A patch of exposed nonpolar side chains bordered by charges poses a double problem for an antibody: it has to cover the greasy surface while leaving nearby polar groups with water or a partner. The target here, a bacterial UPF0033 domain-containing protein, presented such a site. All structures and binding effects below were predicted by computation, and none was measured in a laboratory.

Target sequence: MKINIVVDARGFFCPIPVIKTAEAIKNLDSGGIVEVISDDPAIEHDMPAWCKSKGHEIKSMTKEGKVYRYFVQKK

Starting antibody Fv: VH: QVQLVQSGAEVVKPGASVKVSCKASGYNTKYSSMHWVRQAPGQGLEWIGSIIFGIEEINYAQKFQGRATLTVDTSISTAYMELSRLRSDDTAVYYCTRIVYIGTWALDVWGKGTTVTVSS VL: DIVMTQTPLSLSVTPGQPASISCKSSQSLLNSNGNTYLSWYLQKPGQSPQSLIYKVSNRDSGVPDRFSGSGSGTDFTLKISRVEAEDVGVYYCGQNTQYPYTFGSGTKVEIK

The predicted pose of the binder on its target:
């Protein structure tokens, strides 16, 4: 999987990680992928909800300890 | 200075719609949301819904789902609330108020309110 | 929905005397991130609401130190150590821990 942009949002509470993702994804072509890094457990609800509302796809998500990684593809 | 400037008073008939504007100035709206709260004459505060500027995520109180529409125009830092199928019990002052997520995380600045009167 | 219950509904206070307002929520306002999103607002006659206290006990900018907030979980208190004429109005508690955001019914504070 080729990552176009990395958004490191650790240390921020939602909705800030999602806002930062939205900023990054504006500049991508369709199909571009953002890796989003967060340590706020609220992202488990907020990232999927936002992606569904915008039509973006979560290609994968991993959790290692308290750190979440979302791989979001721009529709 | 941080300001929320609302559009002027409206008198409308039952069944009509109204659209109230709220222009934000004096701060970066990107990491913020706009909230709409109404107050009927002599009554308390009732939250209608919110919109997050940076992602345009919208939440409505269930009572207003399907009647209220929240939008933003980020190019002019302005939020809008439209309420349709108005009834006499929608007569109220409608406030916009903000939350900044890098800040207090509270409704810390309020507009002066827009009086909407629904009259036959 | 989280129900916010304020008591008393009205207070008549001699100038310079303390006032205390209680706010109880129907469920905990503690967020999983450790913050408790309970705020206090004052609506002076003819004005829009203004923020006084956020996250239970933090005074907003420009708020005099005679205002203090306390509490946790479901029970919260606003205290005014010495009520002044400019403090007249309706006080509301409000929560923004979960949607829909809800407010108490208000406490009217008057000078007698």
């Amino acid at each position: 999987m080729k990552i176009n942009i990395v958004v490191d949002a650790r240390g921020f509470f939602c909705p800030i990680p999602v806002i930062k993702t939205a900023e990054a994804i504006k500049n991508l072509d369709s199909g571009g992928i953002v890796e989003v890094i967060s340590d706020d457990p609220a992202i488990e609800h907020d990232m999927p909800a936002w992606c569904k509302s915008k039509g973006h796809e979560i290609k994968s998500m991993t959790k290692e300890g308290k750190v979440y990684r979302y791989f979001v593809q721009k529709k | 200075q941080v300001q929320l400037v609302q559009s002027g008073a409206e008198v409308v008939k039952p069944g009509a719609s109204v659209k109230v504007s709220c222009k934000a100035s004096g701060y970066n709206t990107k990491y913020s949301s706009m909230h709409w709260v109404r107050q009927a004459p002599g009554q308390g505060l009732e939250w209608i819904g919110s919109i997050i500027f940076g992602i345009e995520e919208i939440n409505y109180a269930q009572k207003f789902q399907g009647r209220a529409t929240l939008t933003v125009d980020t190019s002019i830092s302005t939020a809008y609330m439209e309420l349709s199928r108005l009834r006499s019990d929608d007569t109220a002052v409608y406030y916009c108020t903000r939350i900044v997520y890098i800040g207090t995380w509270a409704l810390d600045v309020w507009g002066k309110g827009t009086t909407v009167t629904v009259s036959s | 929905d989280i129900v916010m219950t304020q008591t008393p509904l009205s207070l008549s206070v001699t100038p310079g005397q303390p006032a205390s307002i209680s706010c109880k929520s129907s469920q905990s306002l503690l967020n999983s991130n450790g913050n408790t999103y309970l705020s206090w607002y004052l609506q002076k006659p003819g004005q829009s609401p203004q923020s006084l206290i956020y996250k239970v006990s933090n005074r907003d900018s420009g708020v005099p130190d005679r205002f203090s907030g306390s509490g946790s979980g479901t029970d919260f208190t606003l205290k005014i150590s010495r009520v002044e004429a400019e403090d007249v109005g309706v006080y509301y508690c409000g929560q923004n821990t979960q949607y829909p955001y809800t407010f108490g019914s208000g406490t009217k504070v008057e000078i007698k």

HC and LC mark the binder's heavy and light chains, numbered sequentially rather than by an antibody scheme. Initially, the HC loops covered target P15, I16, V18 and I19, while LC N33 lay against target F13. Each mutant was made from and compared with the parent sequence, meaning the best design up to that point.

The first mutant was HC K30Q/I102L. HC K30, in CDR-H1, had formed a salt bridge with target E23, and HC I102, in CDR-H3, had rested on target I16. Computed binding went up, and both substitutions were kept. The glutamine only grazed target I19 and E23, and HC Y31 lost its hydrogen bond to target K20, but the leucine reached target F12 as well as I16. Broader nonpolar contact may have outweighed the polar losses, although neither substitution was tested alone.

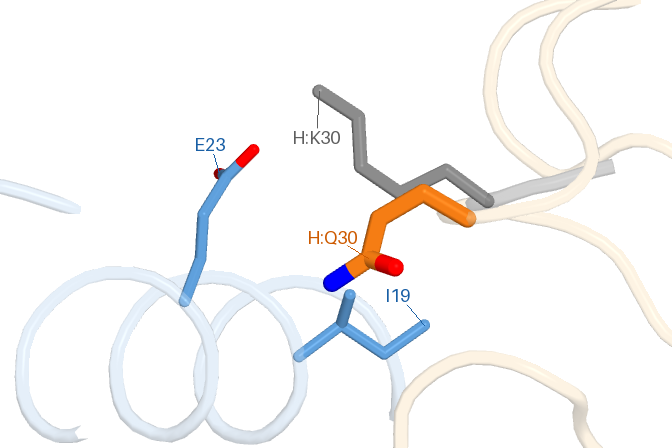
HC K30Q is shown near target I19 and E23, with the old side chain gray, the new one orange and target residues blue. Only one of the repeated predictions is pictured each time, with dashes for its possible hydrogen bonds; the description keeps to bonds found in a majority of the models.

HC I55V shortened a CDR-H2 side chain that sat against target V18, I19 and W50. Computed binding went down. Valine still met the same residues, but with one carbon fewer it probably filled the space less snugly.

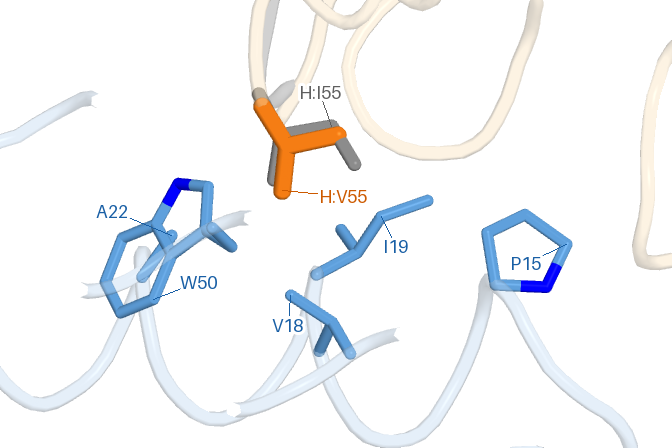
HC I55V is shown with target P15, V18, I19, A22 and W50.

HC L102F put an aromatic ring where leucine contacted target F12 and I16. Computed binding stayed about level, so leucine remained. Phenylalanine had the same partners, suggesting that this spot could accommodate extra bulk without benefiting from it.

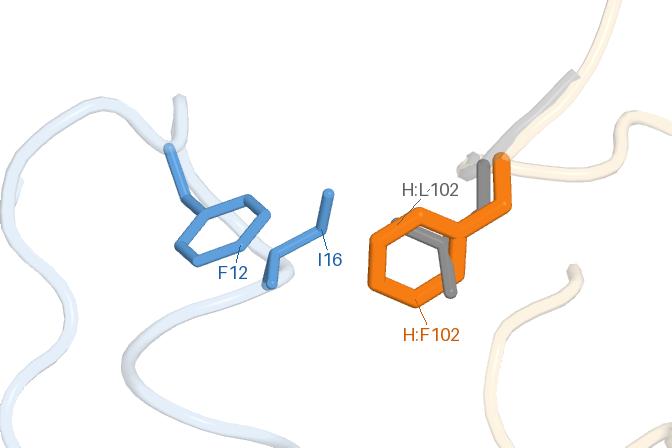
HC L102F is shown beside target F12 and I16.

HC Y31Q/Y101I replaced two tyrosines. HC Y31 had lain across target I16, I19 and K20 and hydrogen bonded to E23, while HC Y101 had covered target P15, I16 and I19. Computed binding fell sharply, and no reliable bound arrangement emerged. Losing broad rings over the nonpolar patch was a plausible cause, but the effect could not be assigned to either one.

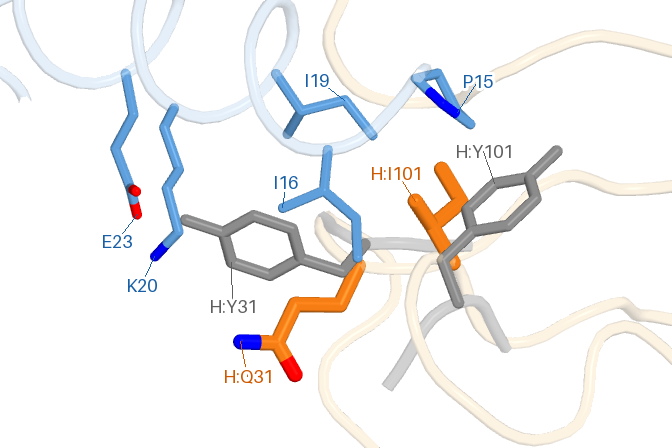
HC Y31Q/Y101I is overlaid on the parent pose with target P15, I16, I19, K20 and E23.

In CDR-L1, LC N33F changed the asparagine resting on target F13. Computed binding went down steeply, even though phenylalanine kept that contact and added target D40 and P41. The ring may have screened the aspartate from water without offering it a hydrogen bond, which would make the added contact costly.

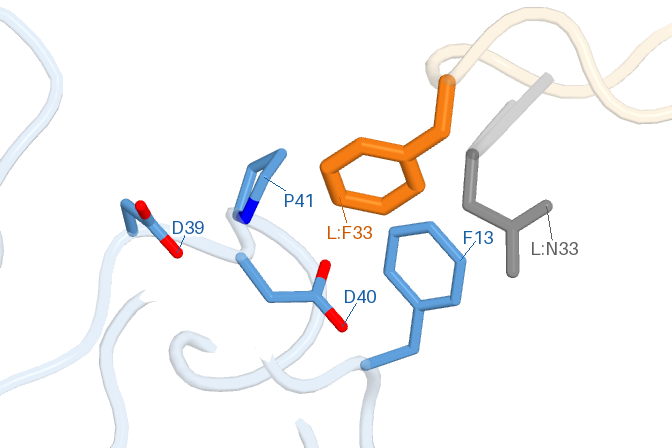
LC N33F is shown with target F13, D39, D40 and P41.

Next came HC I55L/Y101I, altering the isoleucine against target V18, I19 and W50 and the tyrosine over target P15, I16 and I19. There was a large drop in computed binding, and the antibody could not be placed with confidence. Both double mutants containing HC Y101I had now behaved alike, which cast suspicion on it, though leucine's different branching could also have contributed.

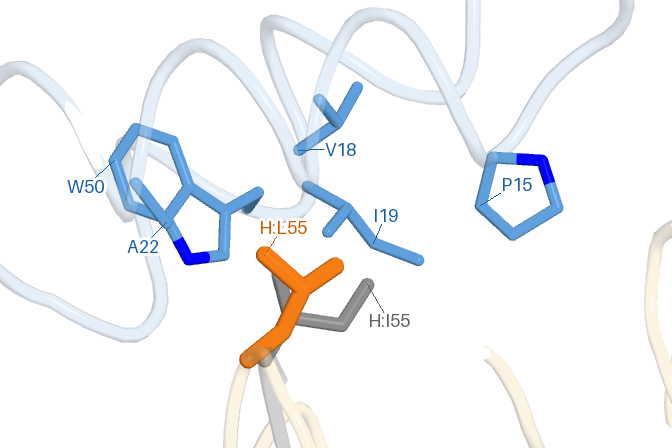
HC I55L is shown with target P15, V18, I19, A22 and W50.

HC I55W, combined with LC N33R, enlarged that same isoleucine and the asparagine beside target F13. Computed binding decreased. Tryptophan contacted target P15, V18, D46 and W50 but gave up I19, while arginine kept target F13 and formed a salt bridge with D40. A poorer fit around target I19 or the cost of dehydrating the charges might have been responsible; the paired substitutions left this open.

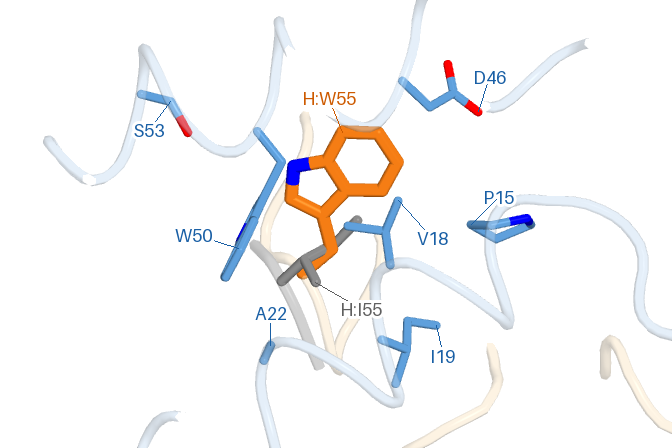
HC I55W is shown with target P15, V18, I19, A22, D46, W50 and S53.

HC W105Y exchanged a CDR-H3 tryptophan that, in the parent sequence, leaned on target F13. Computed binding rose, and this mutant became the parent sequence. Tyrosine made a hydrogen bond to the backbone of target C14. Backbone groups in loops often lack internal partners, so satisfying one may have been worth more than the earlier ring contact.

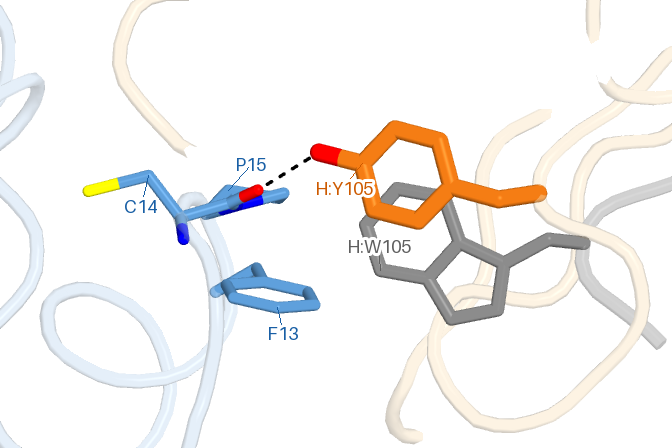
HC W105Y is shown beside target F13, C14 and P15.

LC S32M lengthened a serine that touched target P41. Computed binding was essentially unchanged, and serine stayed. Methionine reached target A42 as well, but that gain perhaps only offset the cost of ordering a flexible side chain.

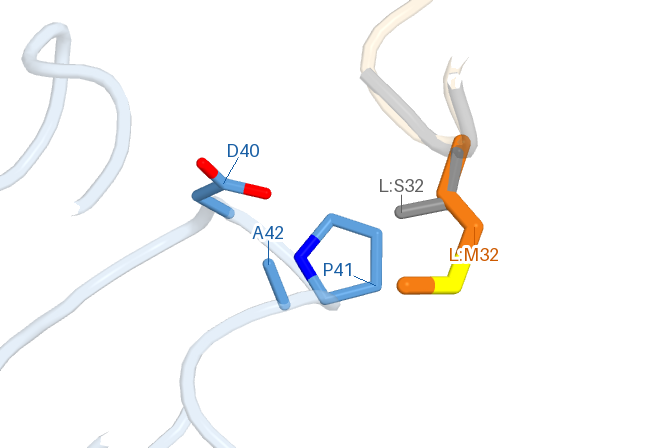
LC S32M is shown with target D40, P41 and A42.

HC Y31R replaced the tyrosine spanning target I16, I19 and K20, which at this stage hydrogen bonded to both K20 and E23. Computed binding dropped far below that of the parent sequence. The antibody was modelled in a different pose, with arginine against target I3 and salt bridged to E35. That bridge probably reflected loss of the original fit, which arginine apparently could not support.

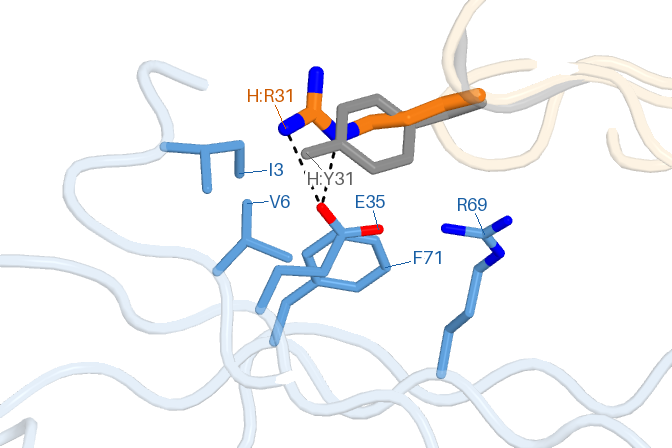
HC Y31R is shown with target I3, V6, E35, R69 and F71, with the parent binder overlaid on the mutant pose.

HC E57D trimmed a CDR-H2 glutamate that only brushed target W50. Computed binding went down by a wide margin. Aspartate made no consistent target contact, the pose shifted, and HC I55 lost its contacts with target V18 and W50. Because the charge was unchanged, side-chain length or an effect on loop shape seemed to matter.

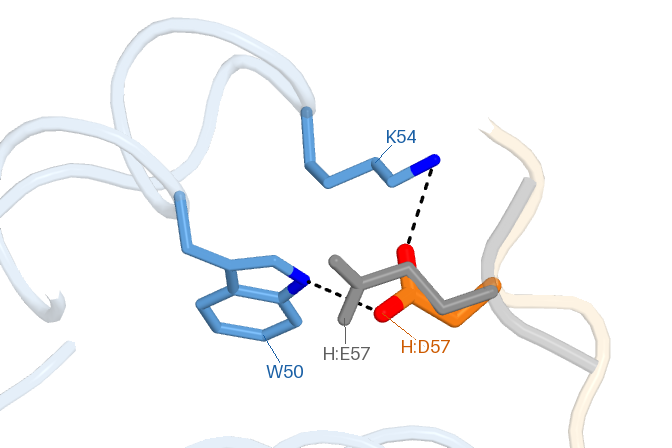
HC E57D is shown with target W50 and K54, with the parent binder overlaid on the mutant pose.

With HC Y101R, a positive charge replaced the ring covering target P15 and I16. Computed binding fell heavily, leaving no trustworthy complex to inspect. Aromatic faces pair well with proline rings, and losing that pairing would fit both this result and the mutants carrying isoleucine here.

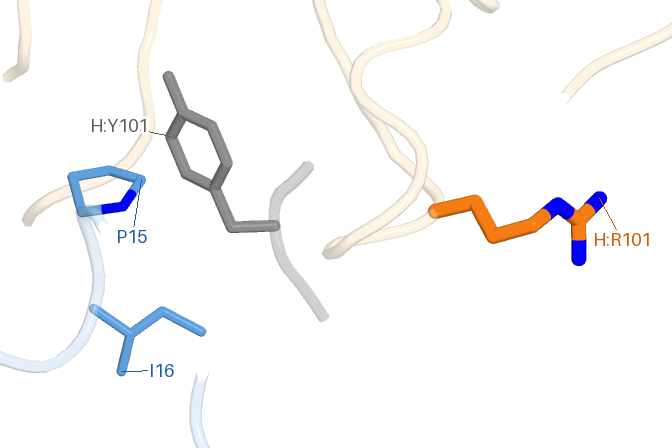
HC Y101R is overlaid on the parent pose beside target P15 and I16.

HC Y31H put a smaller, more polar ring in place of the tyrosine that covered target I16, I19 and K20 and bonded to K20 and E23. The decline in computed binding was large, and the binding mode became uncertain. Aromatic character alone appeared insufficient: tyrosine's size, its hydroxyl or both were probably needed.

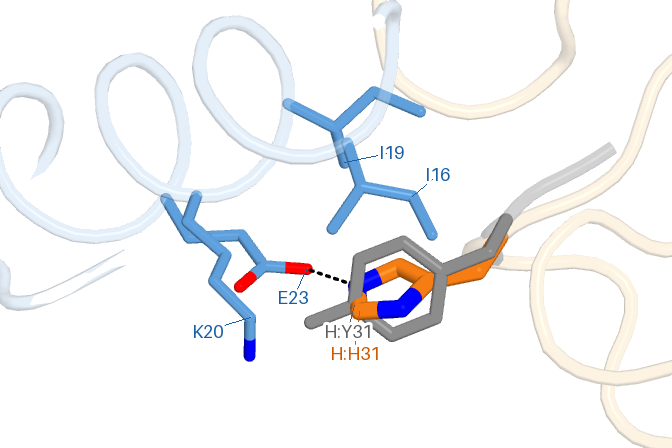
HC Y31H is shown with target I16, I19, K20 and E23.

LC Y37R changed a tyrosine in glancing contact with target F13. Computed binding held roughly steady, and the substitution was not kept. Arginine likewise skimmed F13, while LC N33 gained packing and a hydrogen bond with target D40, and LC N35 settled against target F13. These additions did not explain the flat result.

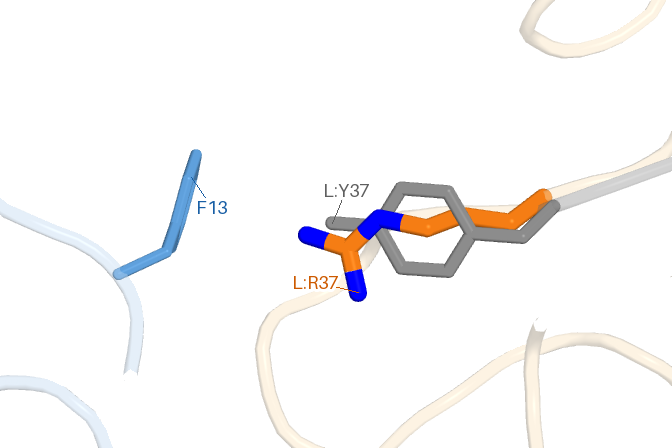
LC Y37R is shown beside target F13.

HC V100D introduced an acid into CDR-H3, where valine had made no persistent target contact. Computed binding went up, and the substitution was carried forward. Aspartate had no steady target partner either, so direct contacts offered no explanation. An influence on loop conformation or longer-range electrostatics was possible.

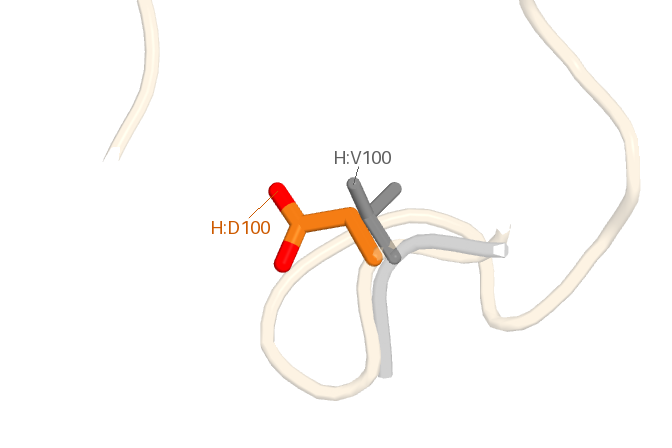
HC V100D is shown with no target residue close enough to draw.

The best design overall carried HC K30Q/V100D/I102L/W105Y and an unchanged LC. Its computed binding was far above that of the starting Fv, and its interface was predicted with confidence.

Final sequence: VH: QVQLVQSGAEVVKPGASVKVSCKASGYNTQYSSMHWVRQAPGQGLEWIGSIIFGIEEINYAQKFQGRATLTVDTSISTAYMELSRLRSDDTAVYYCTRIDYLGTYALDVWGKGTTVTVSS VL: DIVMTQTPLSLSVTPGQPASISCKSSQSLLNSNGNTYLSWYLQKPGQSPQSLIYKVSNRDSGVPDRFSGSGSGTDFTLKISRVEAEDVGVYYCGQNTQYPYTFGSGTKVEIK

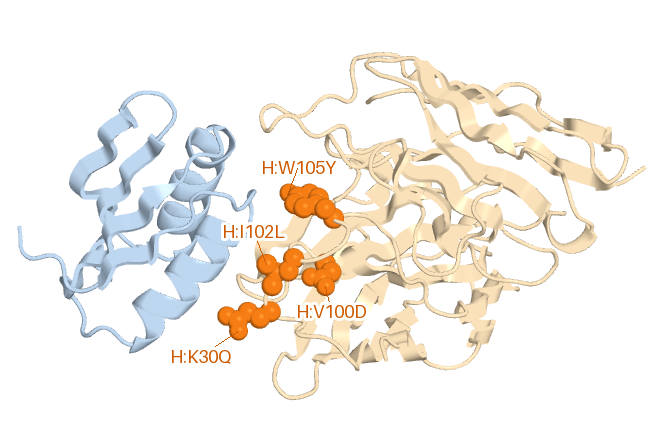
The final complex is shown with the target pale blue, the binder pale orange and side chains that differ from the start as orange spheres.

Taken together, the predictions favored close nonpolar coverage of target P15, I16, V18 and I19. That came from tyrosines at HC 31 and 101, isoleucine at HC 55, and HC I52, which was never varied. Leucine or phenylalanine at HC 102 served about equally against target F12 and I16. Around this core, the favored design used neutral hydrogen bonding groups: HC Y105 for the target C14 backbone, and HC Q30 and Y31 for target E23. The predictions also preferred small, polar asparagine at LC 33, glutamate at HC 57 and aspartate at HC 100, the last two despite little or no direct contact. They argued against replacing either central tyrosine, shortening HC I55 or E57, and placing a bulky hydrophobe beside target D40.